Side-chain swaps in a nanobody against a zinc ribbon domain-containing protein

The target was a zinc ribbon domain-containing protein from Burkholderiales.

Target sequence: MAVGIAAVVSCMGGESKPGASEKTPEQLAAEEAACKADLQCWGDKNLIRATFACVPEVERQAKYSHKWIDGTLEPKFERFRWANKEHSVLTYLGDKVQFQNGFGAYQNVSYQCDYDPVAGKVLAVRTAAGRL

Starting nanobody (VHH), numbered sequentially along the chain: QVQLQESGGGLVQSGGSLRLSCAASRNIFSKYAAGWYRQAPGNQRELVASIYPDGSTKYVDSVKGRFTISRDIAENTVYLQMNSLNPEDTAVYYCKGGDYDGDEFERYWGKGTQVTVSS

Structure prediction before any mutation:
């Protein structure tokens, strides 16, 4: 039995815009609906926008200074899950930041960001000591 | 944790061909979509080609007809055959895959392989 049944053909297409000349508005809407139903597709499609929105909110959680430790070209968010599948809301997760404590030492921090791609809004950010 | 290892990059003259390989440490390519991305200096990483669990493929317009993504499920390997290369194809090429860890989808990247196309 195939997993990812109805949405499979279009999932990775959600990471970039489809070719405009090859598709009708009806085909684009069907691909969007299929992508919204598939965590890999929806999470990958919205990663860049979510990163721009979430990063400032993660930084605001630092009491003192912060330092991003992602490598050049390394994504700050490597994991995602549904926060609310029925409303297409995602949680993005990463562990590429350090927060400075009150003694000047930087400590690893993991972060979660609830992002609503339809509304284009961050709904919540949570941080915890350590890596994922 | 899944590890991805690219190979097959190098220096090639314009018009030439290269075949990139991406080996996964376990079976993920039959279950979930995988792809090749590339990044030239100063640019964001861009999708080049995708292959889906049902075997269907997708390509960015600039490589259609020249590049072919394929897979060998038994060997846990995805390939990118690159023909008719031109200098604009010069980039580090990255393999991307993913797998679930519980209810979370985790993305995996290879370390990249350099492709340099000379005039």
């Amino acid at each position: 039995m195939a997993v990812g049944i109805a949405a499979v053909v279009s999932c990775m297409g959600g990471e970039s815009k489809p070719g405009a000349s090859e598709k009708t508005p009806e085909q684009l809407a069907a691909e969007e609906a299929a992508c919204k139903a598939d965590l890999q597709c929806w999470g990958d499609k919205n990663l860049i926008r979510a990163t721009f929105a979430c990063v400032p909110e993660v930084e605001r959680q630092a009491k003192y200074s912060h330092k991003w430790i992602d490598g050049t070209l390394e994504p700050k968010f490597e994991r995602f899950r549904w926060a609310n599948k029925e409303h297409s809301v995602l949680t993005y997760l990463g562990d590429k930041v350090q927060f400075q404590n009150g003694f000047g030492a930087y400590q690893n921090v993991s972060y979660q960001c609830d992002y609503d791609p339809v509304a284009g809004k961050v709904l919540a950010v949570r941080t915890a000591a350590g890596r994922l | 944790q899944v590890q991805l290892q690219e190979s097959g990059g190098g220096l090639v003259q314009s018009g030439g061909s290269l075949r990139l390989s991406c080996a996964a440490s376990r079976n993920i390519f039959s279950k979930y979509a995988a792809g090749w991305y590339r990044q030239a200096p100063g640019n964001q990483r861009e999708l080049v080609a995708s292959i889906y669990p049902d075997g269907s493929t997708k390509y960015v317009d600039s490589v259609k007809g020249r590049f072919t993504i394929s897979r060998d499920i038994a060997e846990n390997t995805v390939y990118l055959q690159m023909n008719s290369l031109n200098p604009e194809d010069t980039a580090v090429y990255y393999c991307k895959g993913g797998d679930y860890d519980g209810d979370e989808f985790e993305r995996y990247w290879g370390k990249g392989t350099q492709v340099t196309v000379s005039s």

All structures and effects on binding were computed with a predictive model, and none was measured.

Step 1. Swapping the binder's Asp54 to Glu, in CDR2, was about neutral for predicted binding. Neither residue made a steady contact with the target, so lengthening the acidic side chain probably had little to act on. Elsewhere, binder Lys58 came to rest against target Val9, with no evident benefit. The starting design remained the reference, the best design so far and the basis for the next swap.

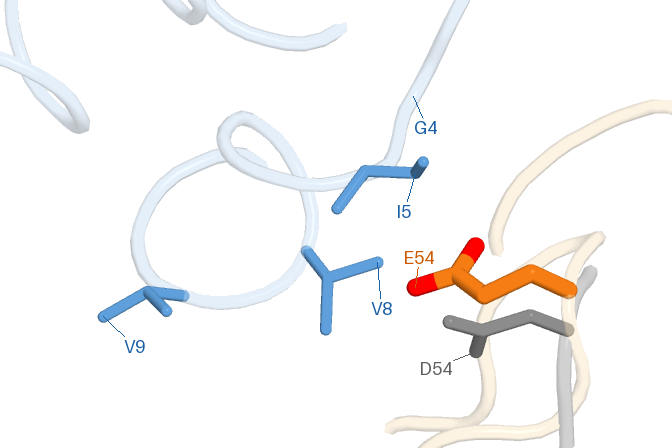
Asp54 to Glu is shown near target Gly4, Ile5, Val8 and Val9, with the old side chain in gray, the new one in orange and target residues in blue. These views use one predicted model apiece and draw its polar contacts as dashes; the text follows the consensus of the predictions, so the two can differ.

Step 2. Predicted affinity after swapping Tyr100 to Gln, in CDR3, was improved. The tyrosine ring had lain against Leu39 in a target helix, whereas the smaller glutamine only grazed it. The pose shifted, and binder Asp101 lost its packing and salt bridge with target Arg79. These losses do not explain the gain, although removing the ring may have let the loop settle more favorably. This variant became the reference.

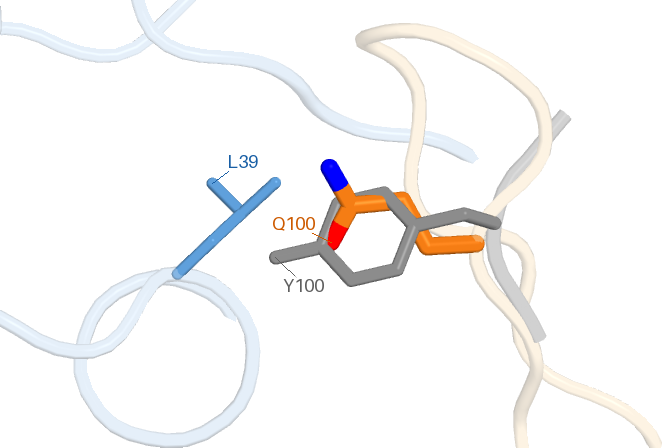
Tyr100 to Gln is shown with target Leu39.

Step 3. With Gln100 changed to Trp, the model indicated that binding would be severely compromised. Glutamine had been in only light contact with target Leu39, and the tryptophan variant could not be placed on the target with confidence. Together with step 2, this suggested that a bulky aromatic side chain suited the position less well than a slim polar one. Gln100 was retained.

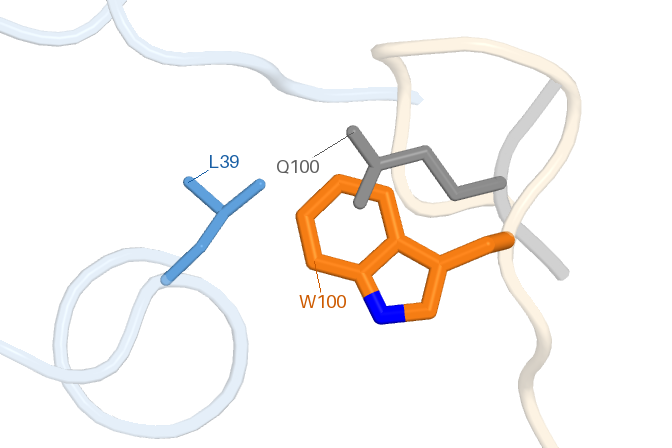
Gln100 to Trp is shown with target Leu39.

Step 4. When Phe105 in CDR3 was swapped to Met, predicted binding went down sharply. The phenylalanine had packed against target Leu39, Gln40 and Phe80, bridging a helix and a strand, while its backbone hydrogen-bonded to that of Phe80. No reliable pose emerged with methionine. A flexible hydrophobic chain was apparently no substitute for a flat, rigid ring, and the reference was kept.

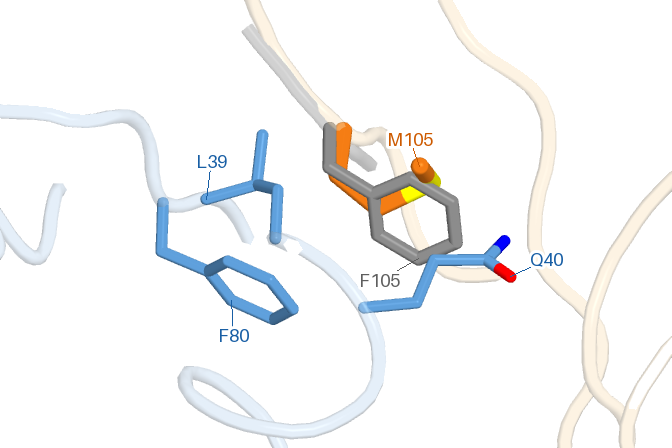
Phe105 to Met is shown with target Leu39, Gln40 and Phe80.

Step 5. The binder was modified in CDR3 by Asp103 to Glu, Phe105 to His and Arg107 to Gly, and its predicted affinity fell steeply. In the reference, Asp103 only brushed target Leu39, Phe80, Arg81 and Trp82. Arg107 formed a salt bridge with target Asp44, packed against Leu47 and Phe80, and shared a backbone hydrogen bond with Glu78. The variant had no dependable pose and was dropped. Removing the side chain at 107 and placing a more polar ring at 105 were both plausible causes, but the effects could not be separated.

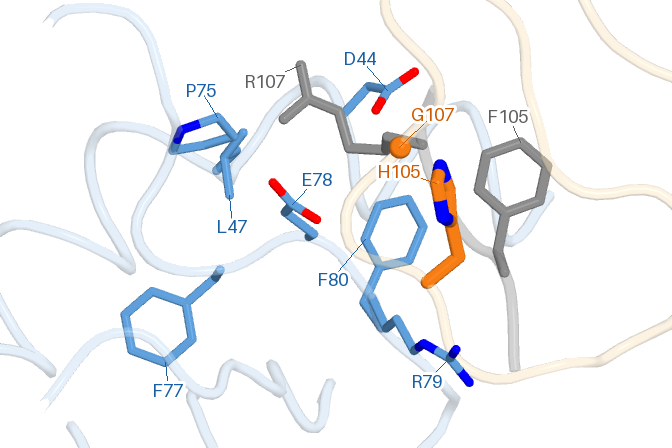
Arg107 to Gly and Phe105 to His are laid onto the earlier design's pose, with target Asp44, Leu47, Pro75 and Phe77 to Phe80.

Step 6. For the binder carrying Glu104 to Asp, Phe105 to Leu and Arg107 to Lys, modelled association was strongly disfavored relative to the reference. Glu104, also in CDR3, had formed salt bridges with target Arg79 and Arg81 and packed against Arg81 and Leu93. Although every swap preserved charge or hydrophobic character, the model found no convincing arrangement of the complex. Loss of the Phe105 ring was a suspect, given step 4, but was not isolated here. None of the swaps was carried forward.

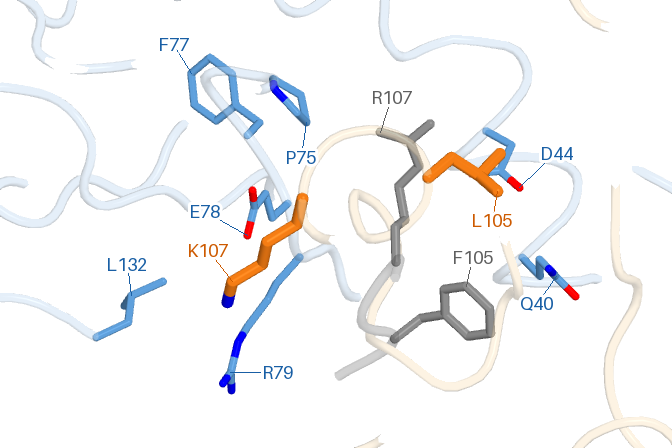
Arg107 to Lys and Phe105 to Leu are laid onto the earlier design's pose, with target residues including Gln40, Asp44, Phe77, Glu78 and Arg79.

Step 7. Swapping Glu104 to Tyr was a setback for predicted binding. In a shifted pose, tyrosine still lay against target Arg81, but the salt bridges to Arg79 and Arg81 were gone, as was the contact with Leu93. Packing by a neutral ring apparently could not replace a negative charge beside these arginines. The reference kept Glu104.

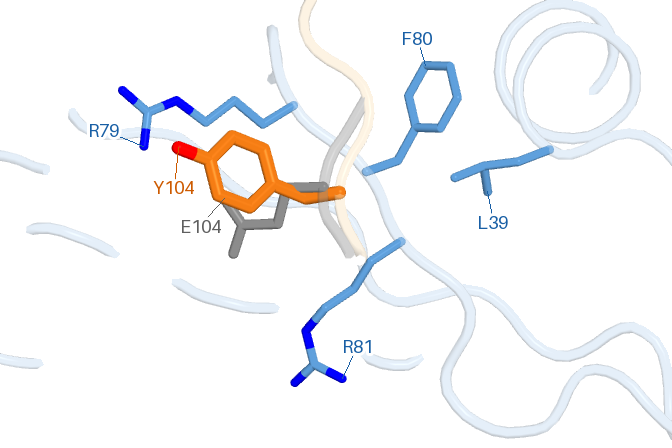
Glu104 to Tyr is shown with target Leu39, Arg79, Phe80 and Arg81, with the old binder laid onto the new pose.

Step 8. Computed affinity after swapping Glu106 to Arg, in CDR3, was essentially unchanged. Glutamate had formed a salt bridge with target Arg79 but also sat near the like-charged Glu78. Arginine, in a shifted pose, kept the packing against Arg79 and now placed a positive charge close to it. With opposite charges adjacent on the target strand, either sign probably met some repulsion, which would explain the tie. The reference was not replaced.

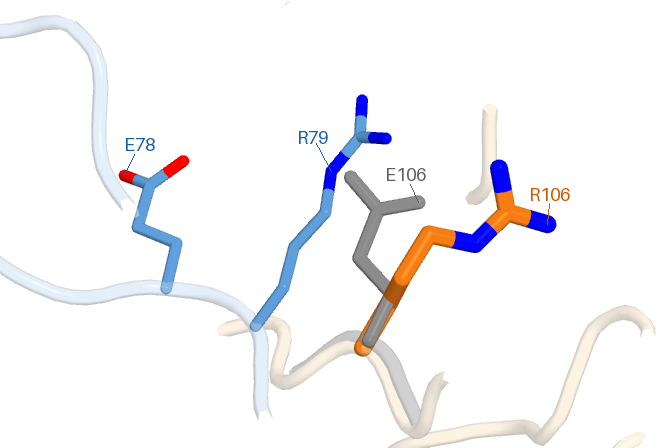
Glu106 to Arg is shown with target Glu78 and Arg79.

Step 9. With Phe105 changed to Asp, the prediction was that binding would be badly impaired. A short, charged side chain replaced the ring that had rested against target Leu39, Gln40 and Phe80, and no trustworthy pose was obtained. Burying a carboxylate against such a largely nonpolar patch is generally costly, which may have added to the loss of packing. Phe105 stayed.

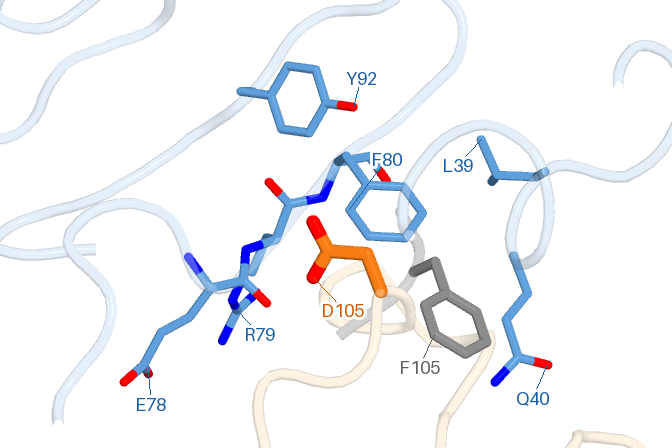
Phe105 to Asp is laid onto the earlier design's pose, with target residues including Leu39, Gln40 and Phe80.

Step 10. On swapping Tyr32 to Leu, in CDR1, predicted binding dropped greatly. Tyrosine had made only a glancing contact with target Gln40, yet the leucine variant had no well-defined position on the target. So slight a contact did not account for the result. An indirect effect on the binder's loops was possible, since the backbone of neighboring Ala33 hydrogen-bonded to Gln40. The swap was discarded.

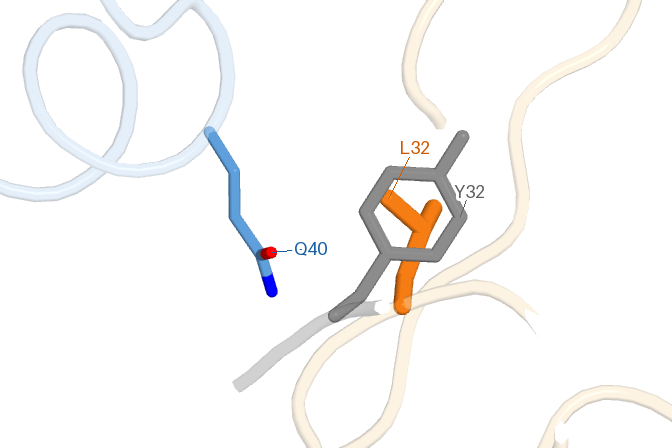
Tyr32 to Leu is shown with target Gln40.

Step 11. The binder was altered by Tyr32 to Val, Asp103 to Phe and Phe105 to Leu, and its modelled affinity fell far below that of the reference. Tyr32 and Asp103 had been marginal at the interface, whereas Phe105 had packed against target Leu39, Gln40 and Phe80. The resulting complex was too uncertain to inspect. Single swaps at 32 and 105 had each been damaging in the model, so no one change could be blamed. The reference stood.

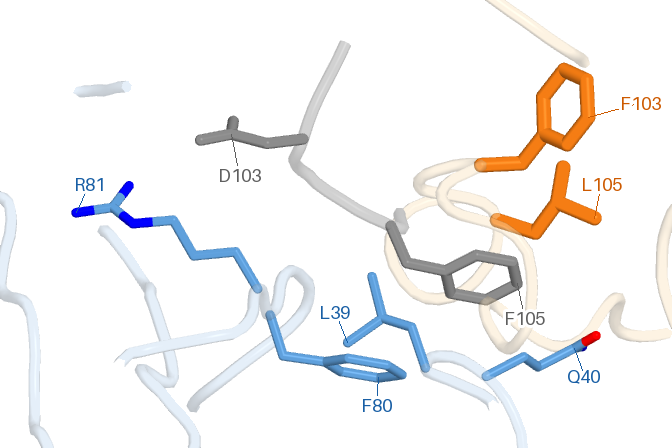
Phe105 to Leu and Asp103 to Phe are laid onto the earlier design's pose, with target Leu39, Gln40, Phe80 and Arg81.

Step 12. For the binder carrying Arg107 to Phe, predicted association was strongly favored over the reference. The salt bridge with target Asp44 was lost and the pose shifted. Phenylalanine kept the packing against Leu47 and Phe80 and the backbone hydrogen bond with Glu78, and it added packing against Pro75, Phe77 and Glu78. This mostly hydrophobic surface, where helix, loop and strand meet, seemed better served by an aromatic ring than by a charged side chain. The variant became the new reference.

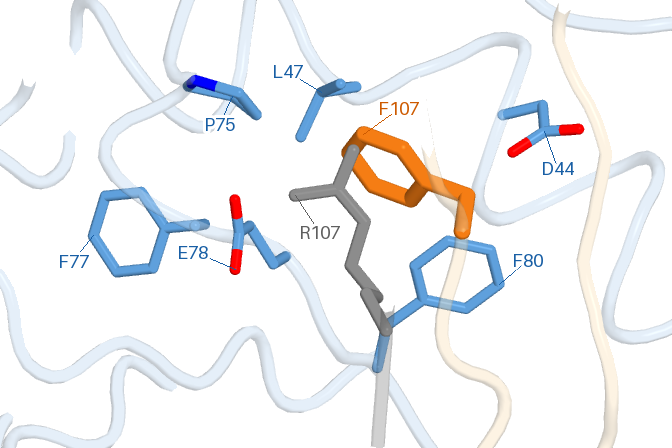
Arg107 to Phe is shown with target Asp44, Leu47, Pro75, Phe77, Glu78 and Phe80.

Step 13. Combining Tyr32 to Lys, Tyr52 to Gly and Glu104 to Asp was a gain for predicted binding. Tyr32 had packed against target Gln40 in the reference, whereas lysine only skimmed it. Position 52, in CDR2, had no steady contact before or after. Asp104 kept the salt bridges with target Arg79 and Arg81 and the packing on Arg81, and exchanged contact with Leu93 for packing on Arg79.

The pose also shifted. Binder Asp101 regained its salt bridge with target Arg79, Phe107 traded contact with Pro75 for Arg79, Glu106 was no longer close to Glu78, and framework Tyr94 left target Leu73. A better fit of acidic residues around Arg79 may have helped, but no single swap could be credited. All three were carried into the new reference.

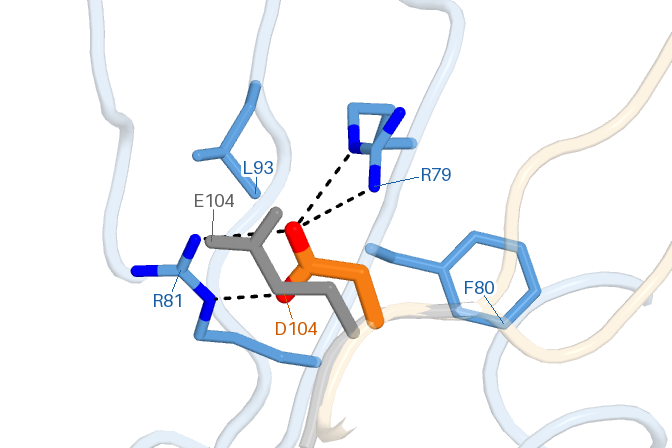
Glu104 to Asp is shown with target Arg79, Phe80, Arg81 and Leu93.

Step 14. Predicted affinity after swapping Phe105 to Asp in this updated reference was greatly reduced. Phe105 had still been packed against target Leu39, Gln40 and Phe80, and, as in step 9, the aspartate variant could not be positioned reliably. The ring at 107 evidently did not make the one at 105 dispensable. The swap was rejected.

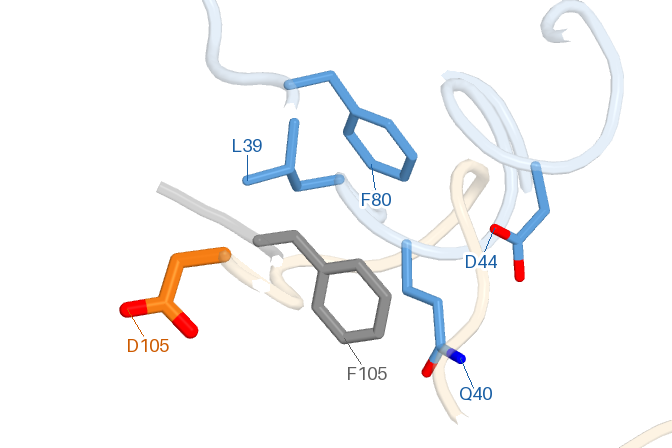
Phe105 to Asp is laid onto the earlier design's pose, with target Leu39, Gln40, Asp44 and Phe80.

Step 15. With Phe107 changed to Trp, binding would be much weaker according to the model. Phenylalanine had fitted against target Leu47 and the stretch from Phe77 to Phe80, whereas tryptophan yielded no credible pose. The wider indole may have been too large for the space or disturbed the backbone hydrogen bond with Glu78. Phe107 was kept.

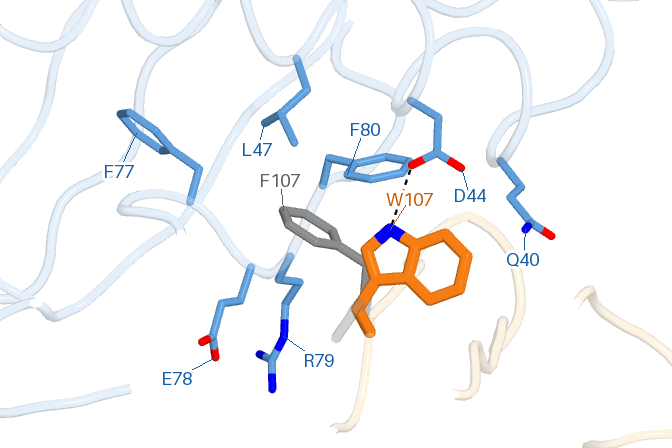
Phe107 to Trp is shown with target Gln40, Asp44, Leu47 and Phe77 to Phe80.

Step 16. When Asp103 was swapped to Gly, predicted binding went down. Both residues made only faint contact with target Leu39, Phe80 and Arg81. Elsewhere, binder Asp104 lost its packing on target Arg79, while Phe107 regained contact with Pro75. The direct contacts explained little, but glycine may have loosened the loop just ahead of Asp104 and Phe105. The reference was unchanged.

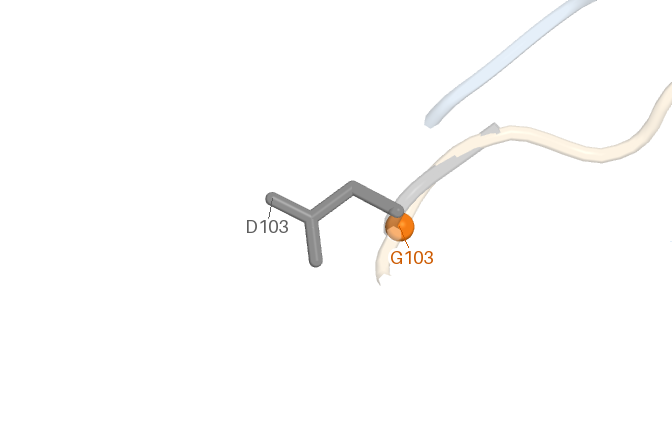
Asp103 to Gly is shown with no target residue close enough to be drawn.

Step 17. The binder was modified by Phe105 to Trp, and its computed affinity fell markedly. The packing of phenylalanine against target Leu39, Gln40 and Phe80 gave way to a complex that could not be modelled with confidence. Since a larger aromatic fared poorly, as methionine and aspartate had, the site appeared to select for size and shape as well as hydrophobicity. The swap was not adopted.

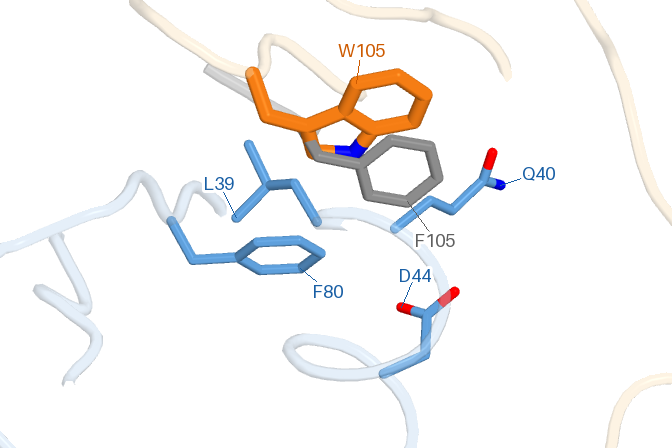
Phe105 to Trp is shown with target Leu39, Gln40, Asp44 and Phe80.

The best design overall was the reference from step 13, which carried Tyr32 to Lys, Tyr52 to Gly, Tyr100 to Gln, Glu104 to Asp and Arg107 to Phe. It was predicted to bind far better than the starting nanobody, with a confidently modelled interface.

Final sequence: QVQLQESGGGLVQSGGSLRLSCAASRNIFSKKAAGWYRQAPGNQRELVASIGPDGSTKYVDSVKGRFTISRDIAENTVYLQMNSLNPEDTAVYYCKGGDQDGDDFEFYWGKGTQVTVSS

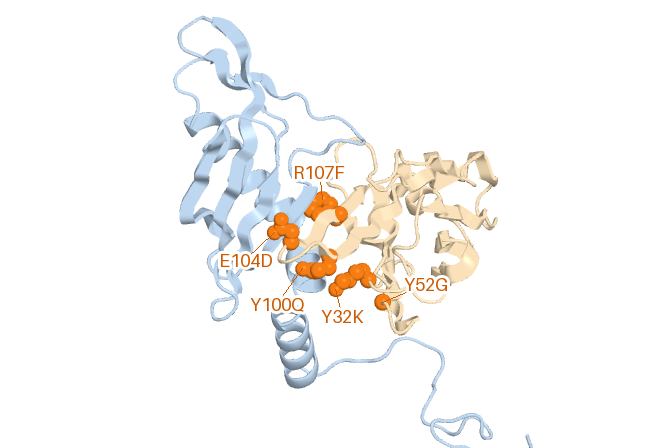
The whole final complex is shown with the target in pale blue, the binder in pale orange and the side chains that differ from the start as orange spheres.

The predictions favored a CDR3 that paired its backbone with the target strand at Glu78 and Phe80 and presented phenylalanine at both 105 and 107. Phe105 lay against target Leu39, Gln40 and Phe80, and Phe107 against Leu47 and Phe77 to Phe80. An acidic residue was favored at binder position 104, facing target Arg79 and Arg81. Binder Asp101 and Glu106 also paired with Arg79, although reversing the charge at 106 made little difference when tried. Supporting contacts, not tested by swaps, came from binder Lys96 with target Asp44, the Ala33 backbone with Gln40, and framework Trp109 and Lys111 with Pro75 and Leu73, respectively.

The predictions argued against every replacement tried for Phe105, tryptophan at 107, a neutral ring at 104 and glycine at 103. At 100, they preferred glutamine to a large aromatic. Position 32 called for caution, since leucine alone was strongly disfavored and lysine was accepted only alongside other swaps. Overall, the modelled target favored phenylalanine-sized rings on its hydrophobic patches and negative charge beside its strand arginines.